Target, a bacterial YlxR domain-containing protein: MSAAKARPRPKHAPQRTCVGCGSTSAKRELIRLVRTPAGEVEPDPTGKRPGRGAYLCHNPECWERAIKKGRLENALSTRLSPYDLETILRFRAERLRAELS

Starting binder, a nanobody: AVQLQASGGGFVQPGGSLRLSCAASGFLIRTYAMGWFRQAPGKEREFVSAISPAVGTPYYADSVKGRFTISRDNSKNTVYLQMNSLRAEDTATYYCARTPLGDASGLLSPSTVDVWGQGTQVTVSS

The two are predicted to dock like this:
């Protein structure tokens, strides 16, 4: 029973790889997309939603790369409906706009 | 290289029709909002029509609604503008544009465009 002075544990931010460019970054710097139990694909801004996740940089080019070769569908083990795709692209656009403001 | 190549312009009599094409290279049109703008001499570039990315919902300026139809062919990576019942007021250089995702909030402005095509001239005259 050492008095646990809050000796800091090493601060390892969880790392994830962007499926678009293959770069590894801290999880909080990436956008998580998740396959829901119903099979839909949605953004997961908190990172806490259950389900299989895939991560992307904010750059639109990473998103296009991930979609063009089916990398996002492979990572999520699902097909993207046109509705799913438009939903996640709208989220990307909103995040890009927030960065510029 | 990201490029947009617009074609299909020409001379036509009032009431006539033209079909514009915009071939895209270097990106997938289904991942961006795509649209058409036009500019008459001495005027500012104005919105004509847009199509949403994956769902493909069309949008039109009031001045062309009912006469123009935007469409796309994802397999050819090409956007089209069918222009029917043309009027002298439709005379302009028409520009294909790529924009960040446009929503149902209405008209895209030229300031939201990140890639412009070369213009194609449409002249409607008797």
């Amino acid at each position: 029973m050492s008095a646990a002075k809050a000796r800091p544990r090493p601060k390892h931010a969880p790392q994830r790889t962007c499926v678009g460019c293959g770069s590894t970054s801290a999880k909080r710097e990436l956008i998580r997309l998740v396959r829901t139990p119903a099979g839909e694909v949605e953004p997961d801004p908190t990172g806490k939603r259950p389900g299989r996740g895939a991560y992307l940089c904010h750059n639109p080019e990473c998103w296009e790369r991930a979609i063009k070769k089916g990398r996002l569908e492979n990572a999520l083990s699902t097909r993207l409906s046109p509705y799913d795709l438009e939903t996640i692209l709208r989220f990307r656009a909103e995040r890009l706009r927030a960065e510029l403001s | 290289a990201v490029q947009l190549q617009a074609s299909g312009g020409g001379f036509v009599q009032p009431g006539g029709s033209l079909r514009l094409s915009c071939a895209a290279s270097g990106f997938l049109i289904r991942t961006y909002a795509m649209g058409w703008f036009r500019q008459a001499p001495g005027k500012e570039r104005e919105f004509v029509s847009a199509i949403s990315p994956a769902v493909g919902t069309p949008y039109y300026a009031d001045s062309v609604k009912g006469r123009f139809t935007i469409s796309r062919d994802n397999s050819k990576n090409t956007v089209y503008l069918q222009m029917n019942s043309l009027r002298a007021e439709d005379t302009a250089t028409y520009y294909c544009a790529r924009t960040p995702l446009g929503d149902a909030s209405g008209l895209l402005s030229p300031s939201t465009v990140d890639v412009w095509g070369q213009g194609t001239q449409v002249t409607v005259s008797s």

The site is a helical surface of the target. The binder's CDR1 loop lies against target Glu64, Ile67 and Lys68, while CDR2 meets Pro82, Tyr83, Leu85 and Glu86. Numbering runs sequentially along each chain, without an antibody scheme. All structures and effects on binding here come from prediction, not experiment. Each variant is made from the parent sequence, the best design so far, and replaces it only if it ranks higher.

With leucine 28 to aspartate, serine 52 to arginine and alanine 54 to lysine, the variant is predicted to bind worse than the parent sequence. In the parent, binder Leu28 rests on target Lys68, Ser52 hydrogen-bonds to Glu86, and Ala54 fits against Pro82, Leu85 and Glu86. The variant cannot be placed reliably, perhaps because long side chains crowd CDR2.

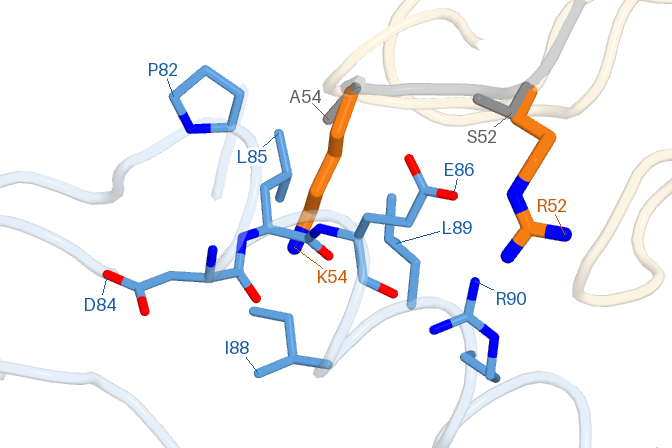
Alanine 54 to lysine and serine 52 to arginine, overlaid on the parent pose near target Leu85 and Glu86, with old side chains gray, new ones orange and target residues blue. Throughout, dashed lines are the polar contacts of just the one model drawn; a bond that most other predictions lack is treated as absent in the text.

Carrying alanine 54 to arginine, valine 55 to tyrosine and leucine 101 to phenylalanine, the binder is expected to attach less firmly. Binder Ala54 and Val55 originally sit against target Glu86 and its neighbors, and Leu101 grazes Ala93. All three grow and no dependable pose emerges, suggesting too much bulk.

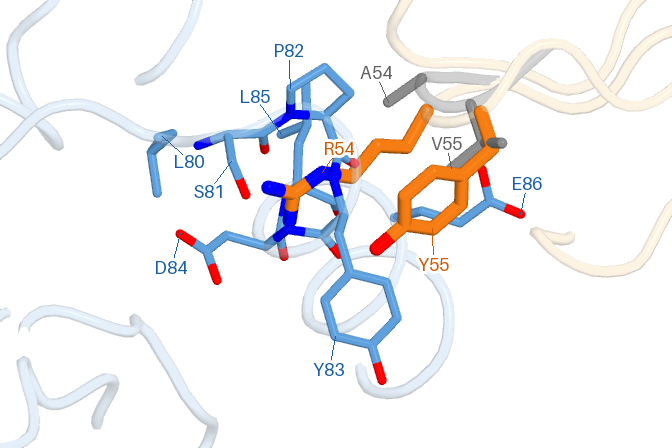
Alanine 54 to arginine and valine 55 to tyrosine, overlaid on the parent pose near target Pro82, Tyr83 and Glu86.

The arginine 30 to isoleucine and alanine 54 to valine variant engages the target less strongly in the model. The parent's Arg30 only brushes target Ile67, Leu85 and Leu89. The new placement is uncertain, but even valine may be too large at binder position 54.

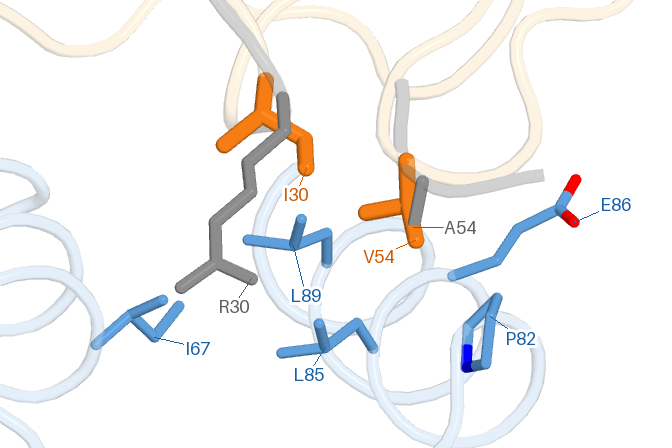
Alanine 54 to valine and arginine 30 to isoleucine, near target Ile67, Pro82 and Leu85.

According to the prediction, combining glycine 26 to lysine, arginine 30 to glycine and serine 52 to glycine makes binding worse. The binder gives up the hydroxyl that bonds to target Glu86, and the new glycines may loosen its loops. Without a reliable pose, the cause stays open.

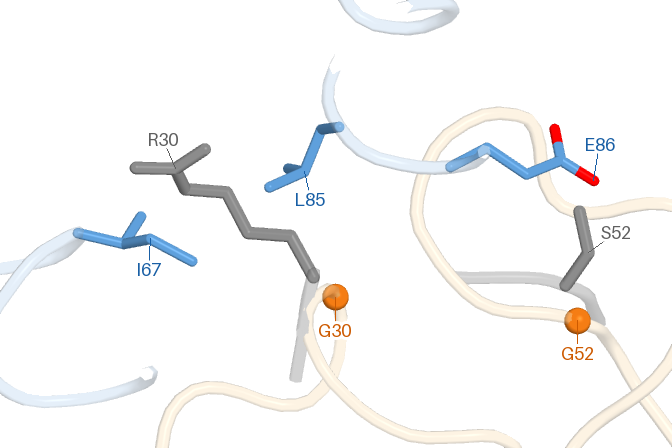
Arginine 30 to glycine and serine 52 to glycine, near target Ile67, Leu85 and Glu86.

Carrying arginine 30 to lysine and proline 53 to asparagine, the binder is predicted to attach less firmly. Both original residues lightly touch target Leu89, and the variant has no settled pose. Lysine keeps the charge, so losing proline's rigidity is a plausible, though unisolated, cause.

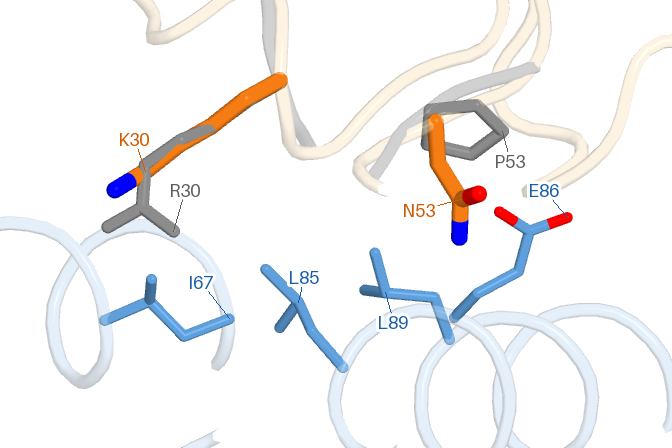
Proline 53 to asparagine and arginine 30 to lysine, overlaid on the parent pose near target Glu86 and Leu89.

The glycine 26 to phenylalanine and threonine 31 to valine variant engages the target more strongly in the model and becomes the parent sequence. Binder Phe26 makes no lasting contact, while Val31 rests on target Ile67 as threonine does. Exchanging a hydroxyl for a methyl probably suits that hydrophobic neighbor, though either mutation could contribute.

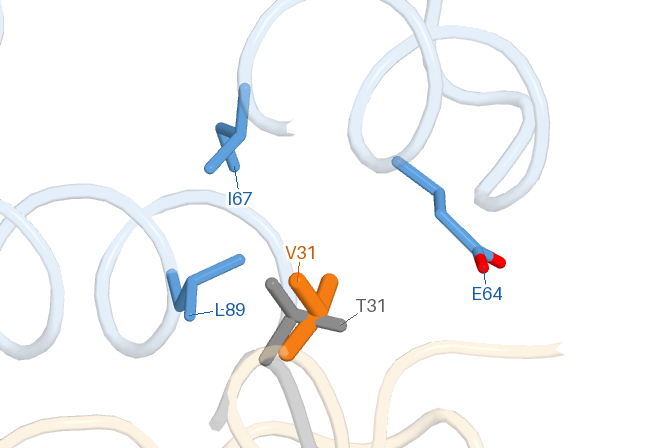
Threonine 31 to valine, near target Glu64, Ile67 and Leu89.

With valine 31 to threonine, alanine 104 to lysine and leucine 107 to isoleucine, predicted binding is far worse. The parent's residues 104 and 107 make no steady contact, which points tentatively to the polar group returning beside target Ile67. The variant's pose is too uncertain to confirm this.

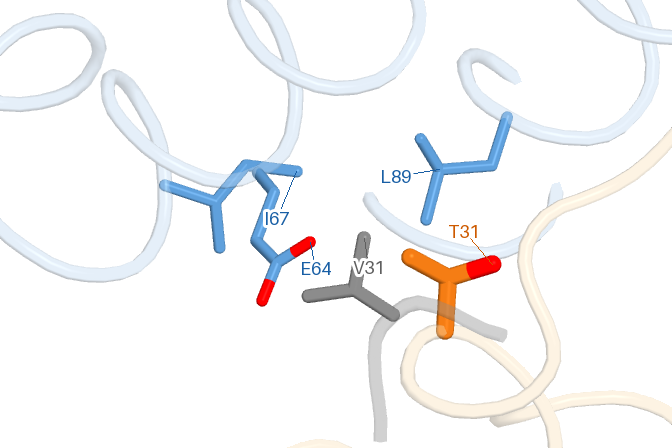
Valine 31 to threonine, near target Glu64, Ile67 and Leu89.

Carrying phenylalanine 26 to glycine, leucine 28 to threonine and glycine 102 to phenylalanine, the binder is expected to attach far more firmly, and this becomes the parent sequence. Where binder Gly102 only skims the surface, Phe102 lies across target Leu89, Arg90 and Ala93. Binder residue 28 shifts its packing from target Lys68 to Glu64 and keeps its backbone hydrogen bond to Glu64. Elsewhere, binder Tyr32 and Pro100 gain contact with target Pro60, and Leu101 with Leu96. The aromatic ring plausibly anchors CDR3 by burying nonpolar surface, but the three mutations share the credit.

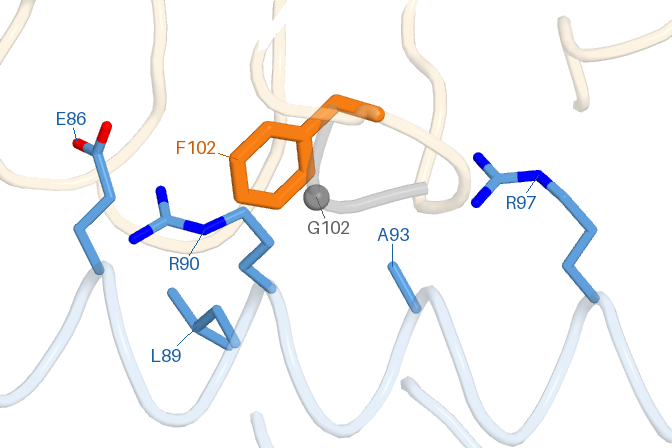
Glycine 102 to phenylalanine, near target Leu89, Arg90 and Ala93.

The valine 31 to threonine and proline 100 to aspartate variant engages the target far less strongly in the model. Binder Val31 reaches target Glu64, Ile67 and Leu89, whereas threonine keeps only Ile67. Binder Asp100 still meets target Pro60, but puts a charge against a nonpolar ring and frees the backbone. These costs apparently outweigh an added hydrogen bond from binder Thr28 to Glu64.

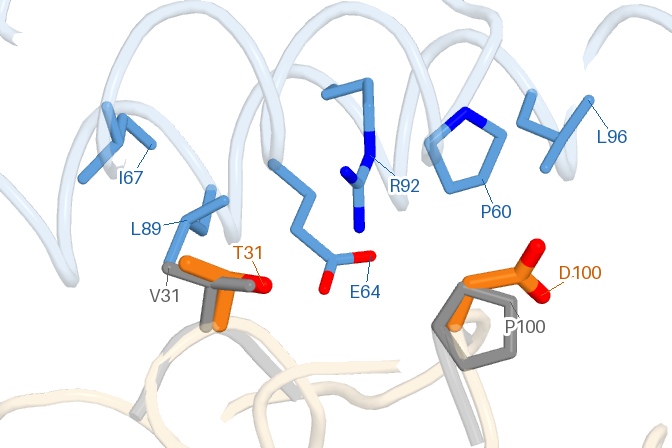
Valine 31 to threonine and proline 100 to aspartate, near target Pro60, Ile67 and Leu96.

According to the prediction, the valine 31 to threonine and alanine 104 to lysine variant binds about as well as the parent sequence, which stays. Binder residue 31 loses its contact with target Glu64, while Lys104 lies along Arg90, which alanine hardly reaches. A loss and a gain may cancel.

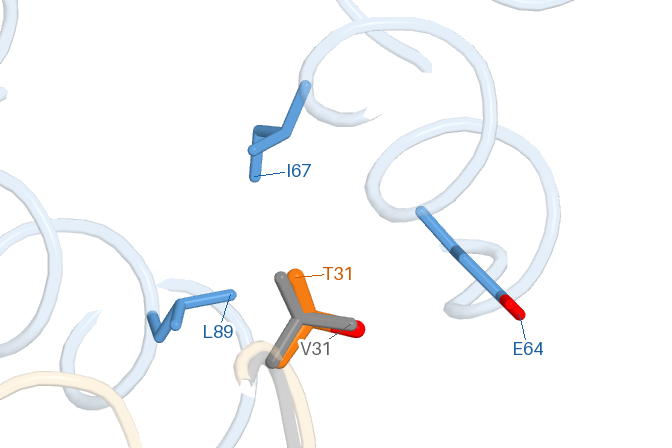
Valine 31 to threonine, with target Glu64, Ile67 and Leu89.

Carrying arginine 30 to glutamate and leucine 101 to proline, the binder is predicted to attach far less firmly. The parent's Leu101 presses against target Leu96, and the variant finds no convincing pose. Proline may remove that contact and distort CDR3, although the charge reversal in CDR1 could also matter.

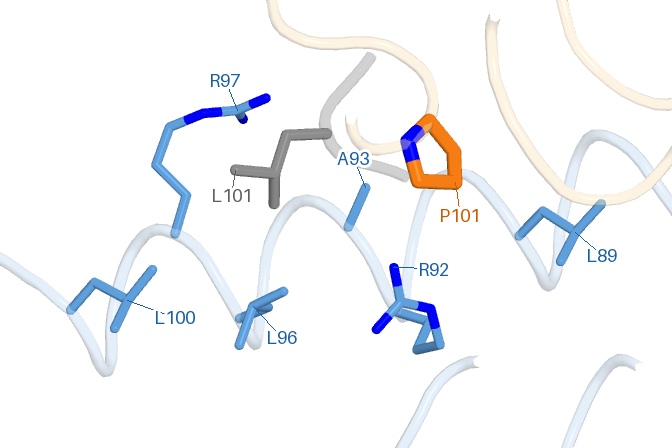
Leucine 101 to proline, near target Ala93, Leu96 and Arg97.

The tyrosine 32 to tryptophan and arginine 98 to lysine variant is modelled to engage about as strongly as the parent sequence and is not kept. Binder Trp32 retains the hydrogen bond to target Glu64 and spreads from Pro60 onto Glu61 and Glu64, while Lys98 grazes Glu61. Binder Thr28 and Val31 lose packing against Glu64 and Leu89 respectively, possibly offsetting the larger ring's coverage.

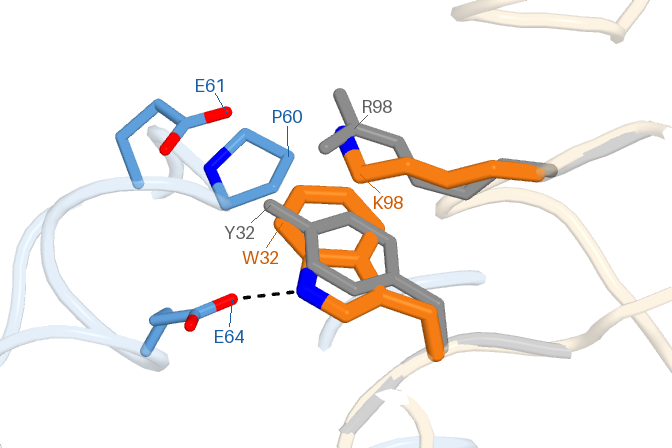
Tyrosine 32 to tryptophan and arginine 98 to lysine, near target Pro60, Glu61 and Glu64.

With alanine 104 to lysine and leucine 107 to isoleucine, the variant is predicted to bind better and becomes the parent sequence. Binder Lys104 lies against target Arg90, presumably through its hydrocarbon stem, since both are positive. Residue 107 has no steady contact before or after. The same pair fares badly alongside Thr31 in an earlier parent lacking Phe102, so its value seems to depend on the surrounding interface.

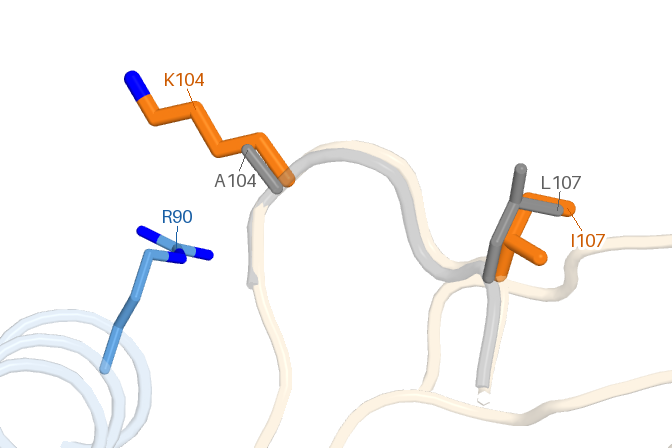
Alanine 104 to lysine and leucine 107 to isoleucine, with target Arg90.

Carrying valine 55 to isoleucine and phenylalanine 102 to valine, the binder is expected to attach far less firmly. Binder Ile55 keeps valine's contacts and adds target Tyr83. Binder Val102 holds only Arg90 and lets go of Leu89 and Ala93, making the missing ring the likelier cause.

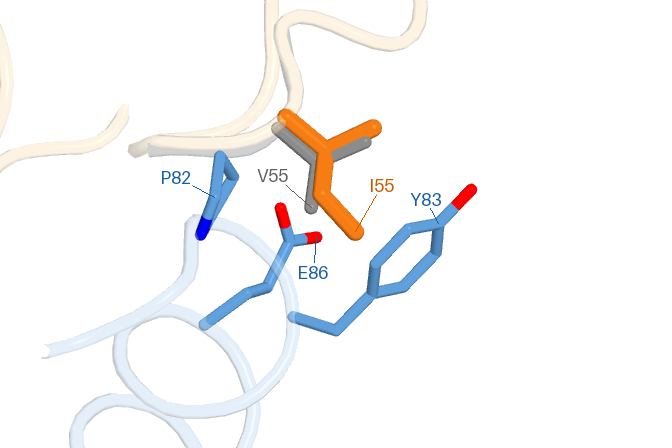
Valine 55 to isoleucine, near target Pro82, Tyr83 and Glu86.

The threonine 28 to arginine and serine 52 to lysine variant engages the target far less strongly in the model. Binder Arg28 loses threonine's hold on target Glu64. Binder Lys52 forms a salt bridge with Glu86 but comes close to the like-charged target Arg90. Although binder Tyr32 gains packing against Glu64, Val55 loses its backbone hydrogen bond to Glu86 and Val31 leaves Leu89. Pairing charges apparently cannot repay the disturbed fit.

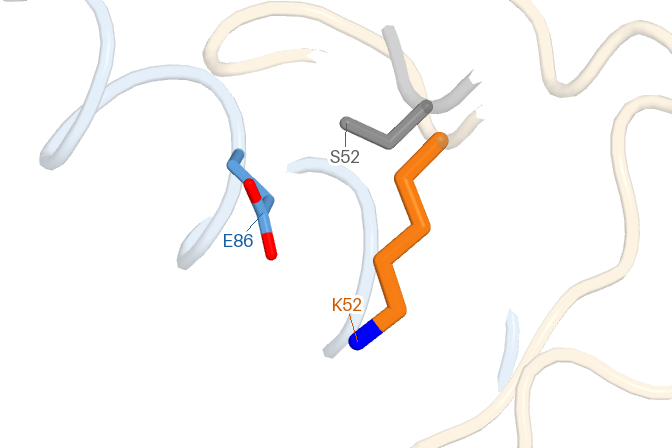
Serine 52 to lysine, with target Glu86.

According to the prediction, the alanine 54 to valine and valine 55 to tyrosine variant binds far worse. Both parent residues nestle against target Pro82 and Glu86, and the variant cannot be positioned with confidence. Crowding would fit every enlargement of binder Ala54, though none is tested alone.

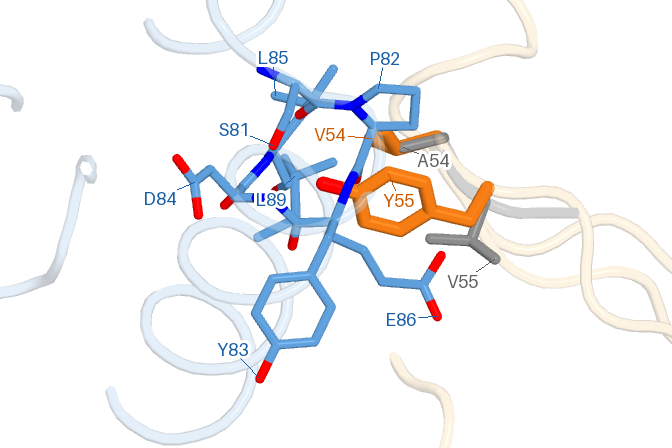
Valine 55 to tyrosine and alanine 54 to valine, overlaid on the parent pose near target Pro82, Tyr83 and Glu86.

Carrying serine 52 to glycine and leucine 101 to valine, the binder is predicted to attach about as firmly, so the parent sequence stays. Binder Gly52 gives up the hydrogen bond to target Glu86, and Val101 keeps Leu96 and Arg97 but loses Ala93. CDR1 also shifts: Thr28 and Tyr32 lose their hydrogen bonds to target Glu64, Tyr32 bonds to Glu61 instead, and Val31 trades Ile67 for Pro60. The new contacts may compensate for the old.

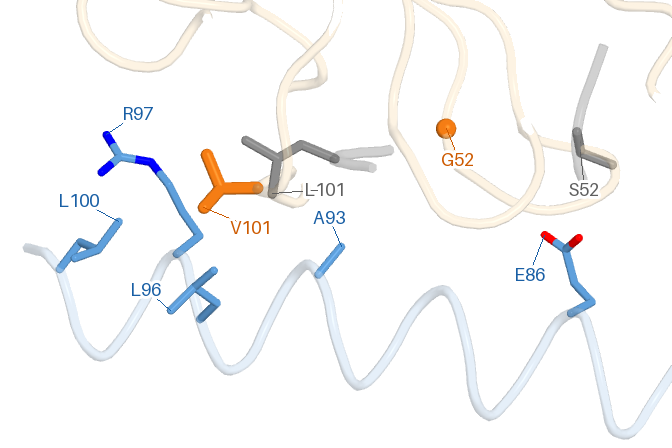
Leucine 101 to valine and serine 52 to glycine, near target Glu86, Leu96 and Arg97.

The best design overall carries leucine 28 to threonine, threonine 31 to valine, glycine 102 to phenylalanine, alanine 104 to lysine and leucine 107 to isoleucine. It is predicted to bind far better than the start, with a confidently modelled interface.

Final sequence: AVQLQASGGGFVQPGGSLRLSCAASGFTIRVYAMGWFRQAPGKEREFVSAISPAVGTPYYADSVKGRFTISRDNSKNTVYLQMNSLRAEDTATYYCARTPLFDKSGILSPSTVDVWGQGTQVTVSS

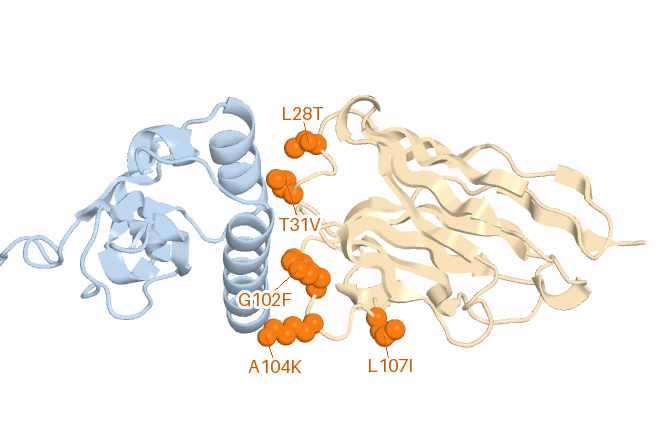
The final complex, with the target pale blue, the binder pale orange and side chains that differ from the start as orange spheres.

The predictions favor a binder that covers this target's nonpolar helical surface. In CDR3, that means an aromatic ring at 102 over target Leu89, Arg90 and Ala93, proline at 100 against Pro60 and Leu96, an aliphatic residue at 101 on Leu96, and lysine at 104 along Arg90. In CDR1, they favor valine at 31 against target Ile67 and Leu89, with threonine at 28 and an aromatic hydrogen-bond donor at 32 holding Glu64. CDR2 does best compact, with Pro53 on target Leu89 and Ala54 and Val55 close against Pro82 and Glu86, while the hydrogen bond from binder Ser52 appears dispensable in the final interface.

Because the mutations come in groups, the cautions are inferences too. The predictions disfavor long positive side chains at binder position 52, anything larger than alanine at 54, tyrosine at 55, a charge at 28, aspartate at 100, proline at 101 and a small residue at 102.